# Designing a minibinder against a Bacillus beta-propeller

Let's begin with the surface our binder covered: a stretch of strands and connecting loops, mostly near the C-terminal end of the target sequence. The target was a YNCE-like beta-propeller domain-containing protein from the Bacillus cereus group, possibly just one domain of it.

Target sequence: MFTLDGTRAYVTNQNSNTVSVINTATNAVINTINVGTEPVGIDITPGGNLIYVVNKVSNNVSVINVATNTVIDTISVGLSPDQVTIIPDGTRAYVTNQASNTVSVIDIATNTVITNVPVGVAPTGIATGTICE

Starting minibinder, 93 residues: SPRPYTLTVIVQRRPLAEDPVLEALGLPPAMDLLIREVPADPDDDSPPPAAEIEPDPDDPDAVLLRFVDPDGEERVVRISKDEFLAIARRAAR

Modelled complex:
């Protein structure tokens, strides 16, 4: 996953429970961030200031401040979460809970789960976009 | 003027039913499609409605998303296949 200006890449390391920060000009790891257990899904806010990392085994989401490369919040979600997508207006994040057959809806301003949406069996991939009629 | 919507596409790993429209598009055959009007009411925490995808009989390059809004009214949103695929392929990656 890349920052909006393309200068950094954030890579989840599932077996070490970290996120590596890579300088895209040098291809060097410049930071390693401890997150929850088994990080898998990752997305960035449209403003480029926050990164949401899904921790599949710890059933939570780590919120990373891009300016500091530190975890500033941890959000409990459903069971065995897999992927995260942030809607284009930056107000909500959606997390698939594979073992709960739900999607957690997170309010980005408060970093709280505001509802869990029932979906089909074992949801995995998720994406959002704006469409016009 | 057209009203923008947020479309959320979720891939099901073990589908109970397969959607022939999704298969014809080269996509995983079972997806949940959630749709809501933008801008969302920030105080509204209700789940976004689920949509069904249908072919557009009048335009082979478009698809229809049919859902029931929170007021109970049936809505149909028409989008291009390319616009739908741009989102759905990210969900399927």
């Amino acid at each position: 996953m890349f920052t909006l200006d393309g200068t950094r890449a954030y890579v989840t390391n599932q077996n070490s429970n970290t996120v590596s920060v890579i300088n895209t000009a040098t291809n060097a790891v410049i930071n390693t961030i401890n997150v929850g257990t088994e990080p898998v899904g990752i997305d960035i806010t449209p403003g480029g200031n926050l990164i949401y990392v899904v921790n599949k085994v710890s059933n939570n989401v780590s919120v990373i401040n891009v300016a500091t490369n530190t975890v500033i919040d941890t959000i409990s979600v459903g069971l065995s979460p897999d992927q995260v997508t942030i809607i284009p207006d930056g107000t909500r994040a959606y997390v698939t809970n594979q073992a709960s057959n739900t999607v957690s809806v997170i309010d980005i301003a408060t970093n709280t789960v505001i509802t869990n949406v029932p979906v089909g069996v074992a949801p995995t991939g998720i994406a959002t976009g704006t469409i016009c009629e | 003027s057209p009203r923008p919507y947020t479309l959320t596409v979720i891939v099901q790993r073990r589908p109970l039913a397969e959607d022939p429209v999704l298969e014809a598009l080269g996509l995983p055959p079972a997806m949940d499609l959630l749709i809501r009007e933008v801008p969302a009411d920030p105080d509204d925490d209700s789940p976004p409605p689920a949509a069904e995808i249908e072919p557009d009989p009048d335009d082979p390059d478009a698809v229809l998303l049919r859902f029931v809004d929170p007021d109970g009214e049936e809505r149909v949103v028409r989008i291009s296949k390319d616009e739908f695929l741009a989102i759905a392929r990210r969900a399927a990656r």

Every structure here, and every verdict on whether binding rose, fell or held, came from computation rather than measurement.

In the starting model, the binder's first strand paired with the target's backbone between Thr124 and Ile131, with its second helix alongside. Each candidate made two replacements in the best design so far, which I'll call the parent.

## 1. Positions 16 and 34

Change: leucine 16 to phenylalanine and leucine 34 to serine. Predicted effect on the binder's hold: looser. In the parent, loop residue Leu16 rested on target Val121, and Leu34, in the second strand, grazed target Val117. The candidate gave no reliable pose, so extra bulk at one site and lost hydrophobic surface at the other remained only possible causes.

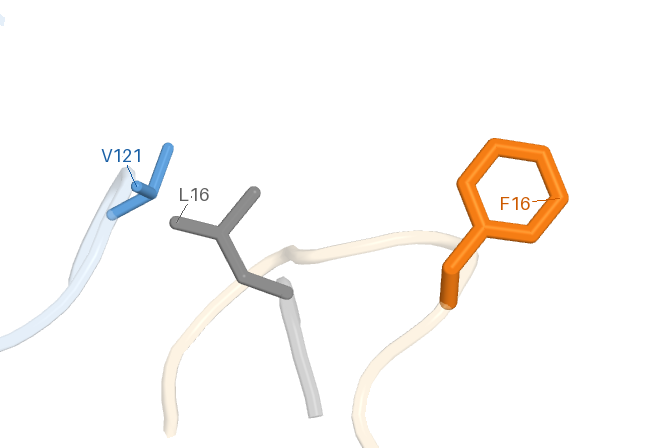
Leucine 16 to phenylalanine, overlaid on the parent's pose near target Val121, with the old side chain gray, the new orange and target residues blue. The close-ups each come from a single predicted structure, whose polar contacts are dashed; a bond that most other predictions lack is treated as absent in the text.

## 2. Positions 10 and 14

If the binder took on isoleucine 10 to valine and arginine 14 to glutamate, its engagement was expected to be preserved. One carbon shorter, first-strand Val10 kept target Val103 and Ile126 but lost Pro123. Loop position 14 brushed target Val121 with either charge. The parent stayed.

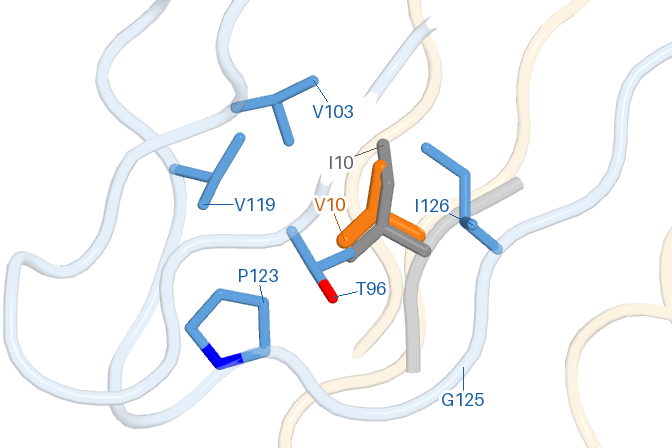
Isoleucine 10 to valine, near target Val103, Pro123 and Ile126.

## 3. Positions 12 and 32

For this binder, glutamine 12 to alanine with aspartate 32 to valine greatly helped predicted binding. Ala12, ending the first strand, still lay against target Gly120. Second-strand Val32 gave up the aspartate's hydrogen bond to the Gly120 backbone but kept packing on target Val119. Farther along, binder Leu7 and Thr8 gained hydrogen bonds to target Thr128.

My inference was that compact nonpolar side chains suited this loop, since burying polar groups means stripping away their water. Neither replacement could take sole credit, and both went into the new parent.

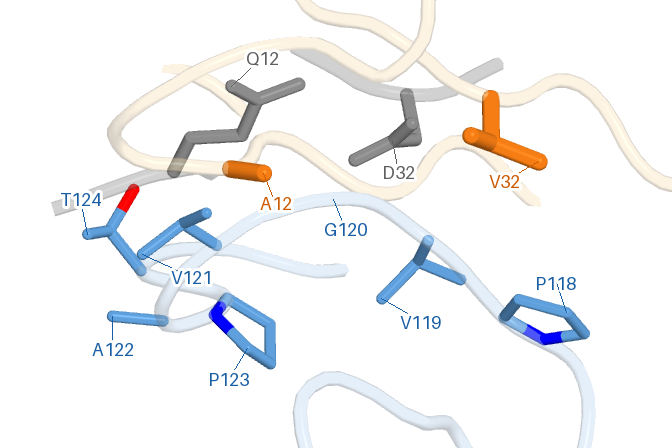
Glutamine 12 to alanine and aspartate 32 to valine, beside target Val119 and Gly120.

## 4. Positions 4 and 14

Engineered into the parent, proline 4 to alanine and arginine 14 to glutamate tightened modelled binding. First-strand position 4 still only skimmed target Thr130, Ile131 and Cys132. Glu14 packed on target Val121 and shared a backbone hydrogen bond with it, just as the parent's arginine had. The contacts left the gain unexplained, but both replacements were carried forward.

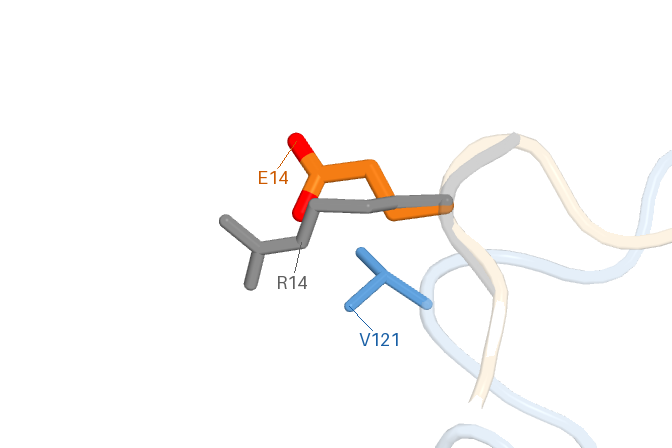
Arginine 14 to glutamate, beside target Val121.

## 5. Positions 12 and 87

Change: alanine 12 to arginine and isoleucine 87 to leucine. Predicted effect on the hold: much looser. Arg12 added a hydrogen bond to the backbone of target Val119, but nearby binder Glu14 lost its backbone bond to target Val121. In the second helix, Leu87 kept the isoleucine's contacts with target Ala127, Thr128 and Gly129. The long arginine may have unsettled the loop, though it was not tested alone.

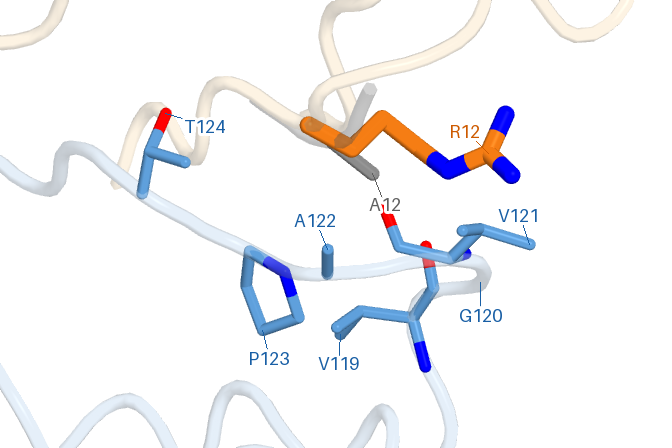
Alanine 12 to arginine, beside target Val119, Gly120 and Val121.

## 6. Positions 13 and 87

If the binder took on arginine 13 to asparagine and isoleucine 87 to methionine, its engagement would likely be impaired. Loop residue Asn13 preserved the backbone bonds to target Val121 and Ala122 but no longer packed on Val121. Met87 lost target Ala127. Either small loss of packing might have mattered.

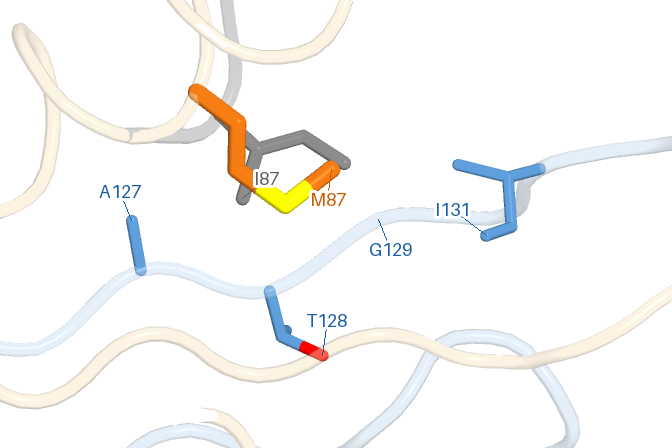
Isoleucine 87 to methionine, near target Ala127, Thr128 and Gly129.

## 7. Positions 38 and 46

Valine 38 to isoleucine with serine 46 to glutamate hindered computed binding. Both sat in loops. Position 38 traded a glancing contact with target Asp89 for one with Thr130. Position 46 kept its backbone hydrogen bond to target Arg92, and the new carboxylate formed no salt bridge. These contacts did not explain the decline.

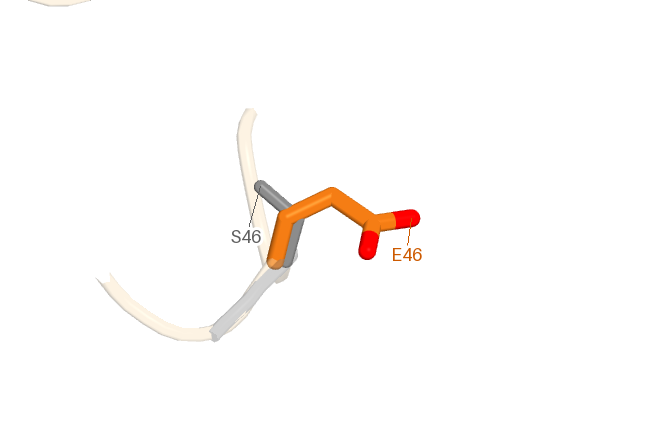
Serine 46 to glutamate, with no target residue close enough to be drawn.

## 8. Positions 36 and 90

Built into the parent, arginine 36 to glutamate and arginine 90 to asparagine loosened predicted binding. Second-strand Arg36 had packed against target Arg92, positive beside positive; Glu36 made a salt bridge there and a hydrogen bond to target Tyr94. Meanwhile, Asn90 in the second helix lost the arginine's hydrogen bond to the target's Thr128 backbone and scarcely reached Ala127. So a new salt bridge was no guarantee of a better design.

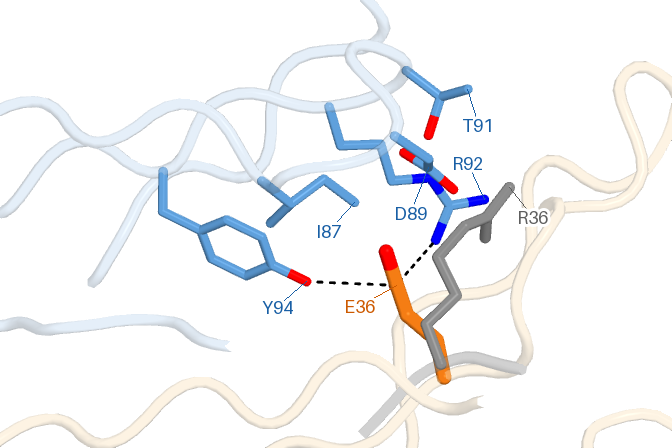
Arginine 36 to glutamate, near target Arg92 and Tyr94.

## 9. Positions 12 and 48

Change: alanine 12 to glutamate and proline 48 to leucine. Expected effect on the hold: far looser. The parent's Ala12 had touched target Gly120, and its loop residue Pro48 had rested on target Val105. No trustworthy pose emerged. Another long, charged residue at 12 was a plausible cause, as was losing the proline's rigidity.

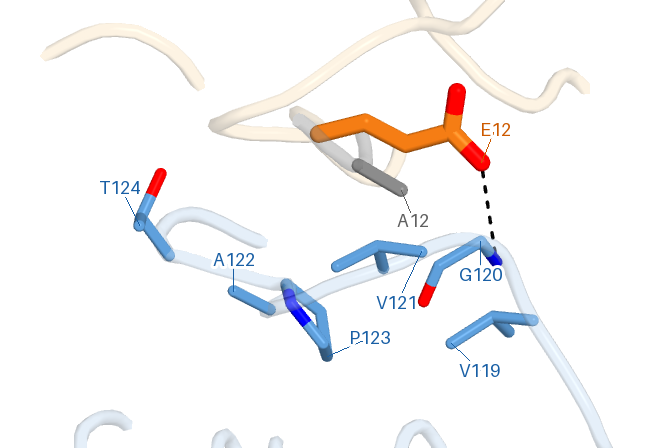
Alanine 12 to glutamate, near target Val119, Gly120 and Val121.

## 10. Positions 7 and 32

With leucine 7 to serine and valine 32 to alanine, the binder's engagement was predicted to be severely impaired. First-strand Leu7 had packed on target Ile131 while its backbone bonded to Thr128 and Gly129, and Val32 had covered target Val119. Again the model could not place the binder with confidence, perhaps because both replacements removed hydrophobic surface.

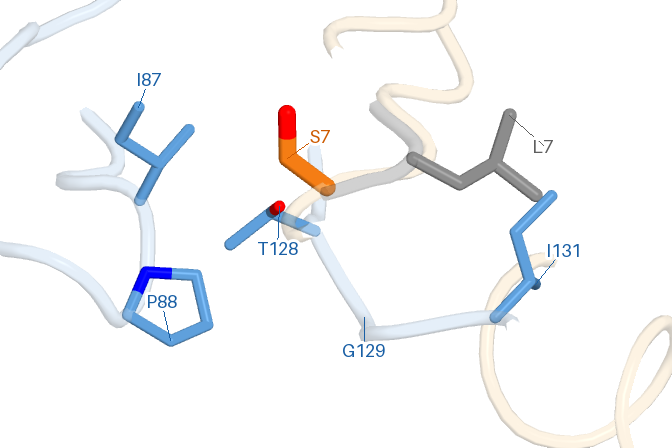
Leucine 7 to serine, near target Thr128, Gly129 and Ile131.

## 11. Positions 5 and 91

For this binder, tyrosine 5 to phenylalanine with alanine 91 to histidine hindered modelled binding. First-strand Phe5 retained both the packing and the backbone bond with target Ile131. Ala91 had nestled against target Ile126 and Ala127, which His91 only brushed, and binder Ile87 and Arg90 also lost Ala127. I suspected that the bulkier ring displaced the second helix.

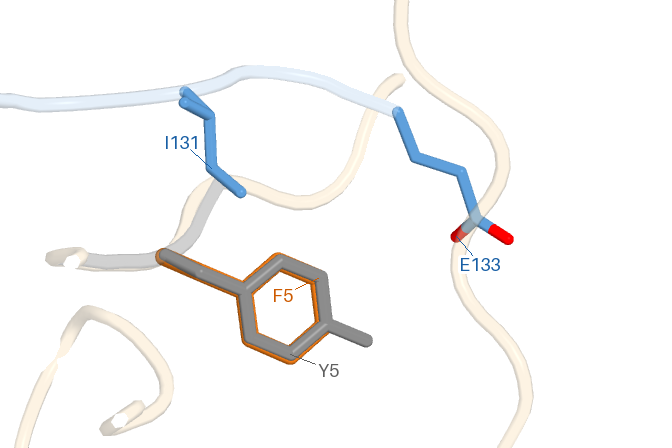
Tyrosine 5 to phenylalanine, near target Ile131 and Glu133.

## 12. Positions 32 and 35

Introduced together, valine 32 to isoleucine and isoleucine 35 to phenylalanine sharply loosened predicted binding. Although larger, Ile32 made only faint contact with target Val119 and Gly120. Second-strand position 35 lost its light touch on target Ile131, and binder Tyr5 stopped packing there too. The added bulk may have disturbed how the strands sat.

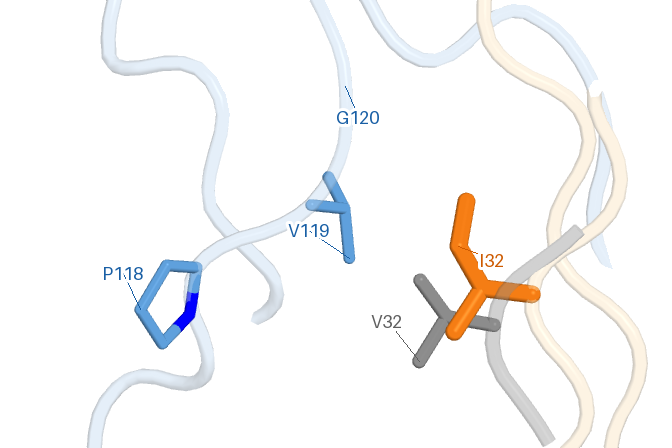
Valine 32 to isoleucine, near target Pro118, Val119 and Gly120.

## 13. Positions 36 and 87

Change: arginine 36 to tyrosine and isoleucine 87 to valine. Computed effect on the hold: much looser. Tyr36 removed the like-charge pairing and packed on the target's Arg92 and Ile87, but binder Ser46 lost its bond to that arginine. The binder's Val87 no longer reached target Gly129, and its Arg90 lost target Ala127. Those losses may have outweighed the new packing.

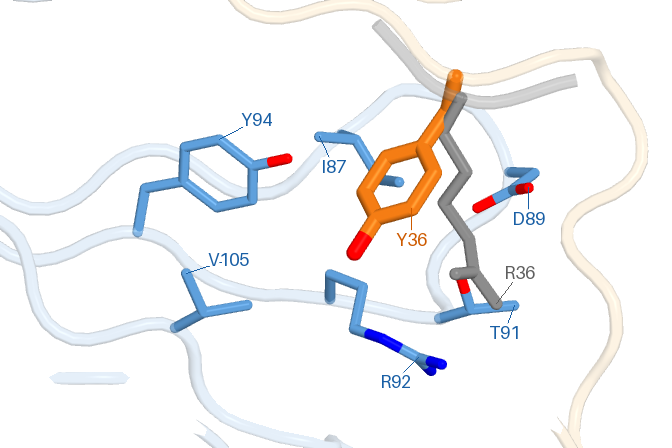
Arginine 36 to tyrosine, near target Ile87, Arg92 and Tyr94.

## 14. Positions 13 and 87

If the binder took on arginine 13 to glutamine and isoleucine 87 to serine, its engagement would likely be greatly impaired. Gln13 kept its backbone bonds but exchanged packing on target Val121 for Thr124. Small, polar Ser87 retained just a trace of contact with target Ala127, and binder Arg90 lost both its packing and its hydrogen bond. The helix appeared to have lost much of its footing.

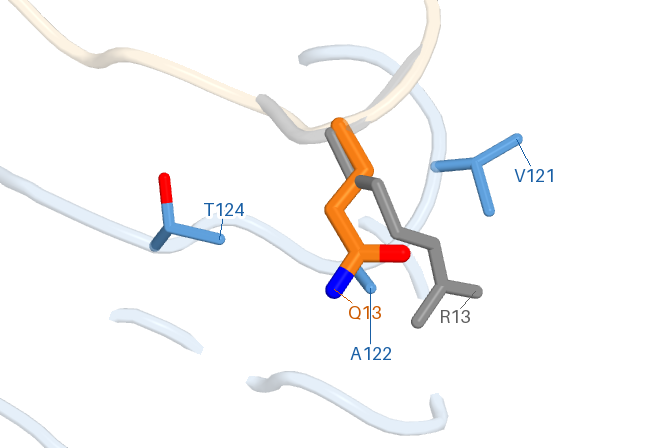
Arginine 13 to glutamine, near target Val121, Ala122 and Thr124.

## 15. Positions 10 and 14

Isoleucine 10 to valine with glutamate 14 to arginine was predicted to be binding-neutral. Val10 kept target Val103, Val119 and Ile126, while Arg14 kept both contacts with target Val121. Together with candidate 2, this suggested that both positions had some latitude. The parent was retained.

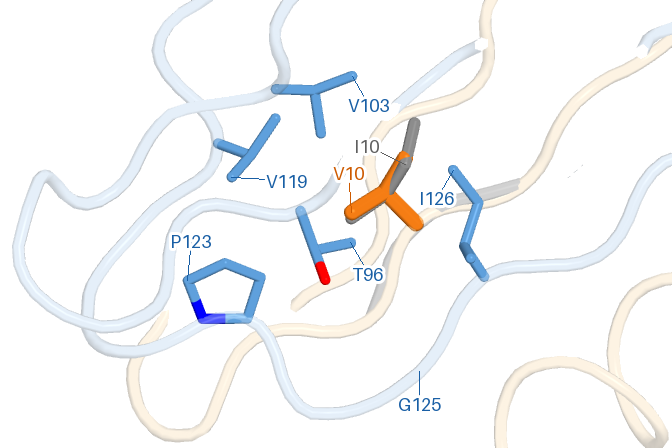
Isoleucine 10 to valine, near target Val103, Val119 and Ile126.

## 16. Positions 36 and 78

Engineered into the parent, arginine 36 to glutamate and arginine 78 to glutamine loosened modelled binding. This time Glu36 bonded to target Tyr94 without a salt bridge to Arg92. Fifth-strand position 78 lost a slight contact with target Glu133, and binder Leu7 lost its contacts with target Thr128 and Ile131. Relieving the charge repulsion had again brought no net gain.

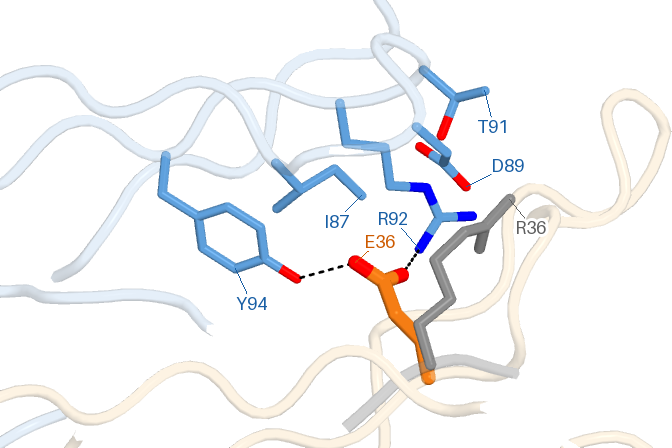
Arginine 36 to glutamate, near target Arg92 and Tyr94.

## What this target asked of a binder

The best design was candidate 4, carrying proline 4 to alanine, glutamine 12 to alanine, arginine 14 to glutamate and aspartate 32 to valine. Its predicted binding far surpassed the start's, with a confidently modelled interface.

Final sequence: SPRAYTLTVIVAREPLAEDPVLEALGLPPAMVLLIREVPADPDDDSPPPAAEIEPDPDDPDAVLLRFVDPDGEERVVRISKDEFLAIARRAAR

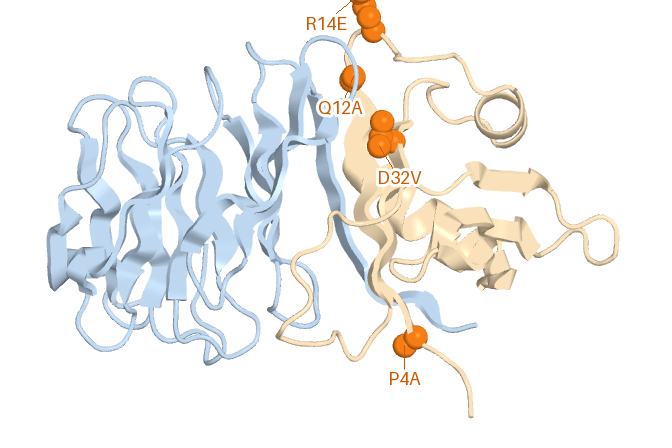
The final complex, target pale blue and binder pale orange, with side chains that differ from the start as orange spheres.

Because replacements came in pairs, these preferences remained inferences. The predictions favored a long run of backbone pairing, from binder Arg3 to Glu14, with Tyr5 and Leu7 covering target Ile131 and isoleucine or valine at 10 against target Val103 and Ile126. Beside target Val119 and Gly120, they favored tiny Ala12 and compact, hydrophobic Val32. Binder position 14 accepted either charge.

Along target Ile126 to Gly129, they favored a helix presenting branched Ile87, long, hydrogen-bonding Arg90 and small Ala91. Every candidate that replaced binder Arg13, Arg36 or Ile87 fared worse, even though Arg36 faced a like charge. What the predictions argued against was long, charged side chains at 12, resizing Val32, bulk at 91, and serine in place of the binder's hydrophobic contacts.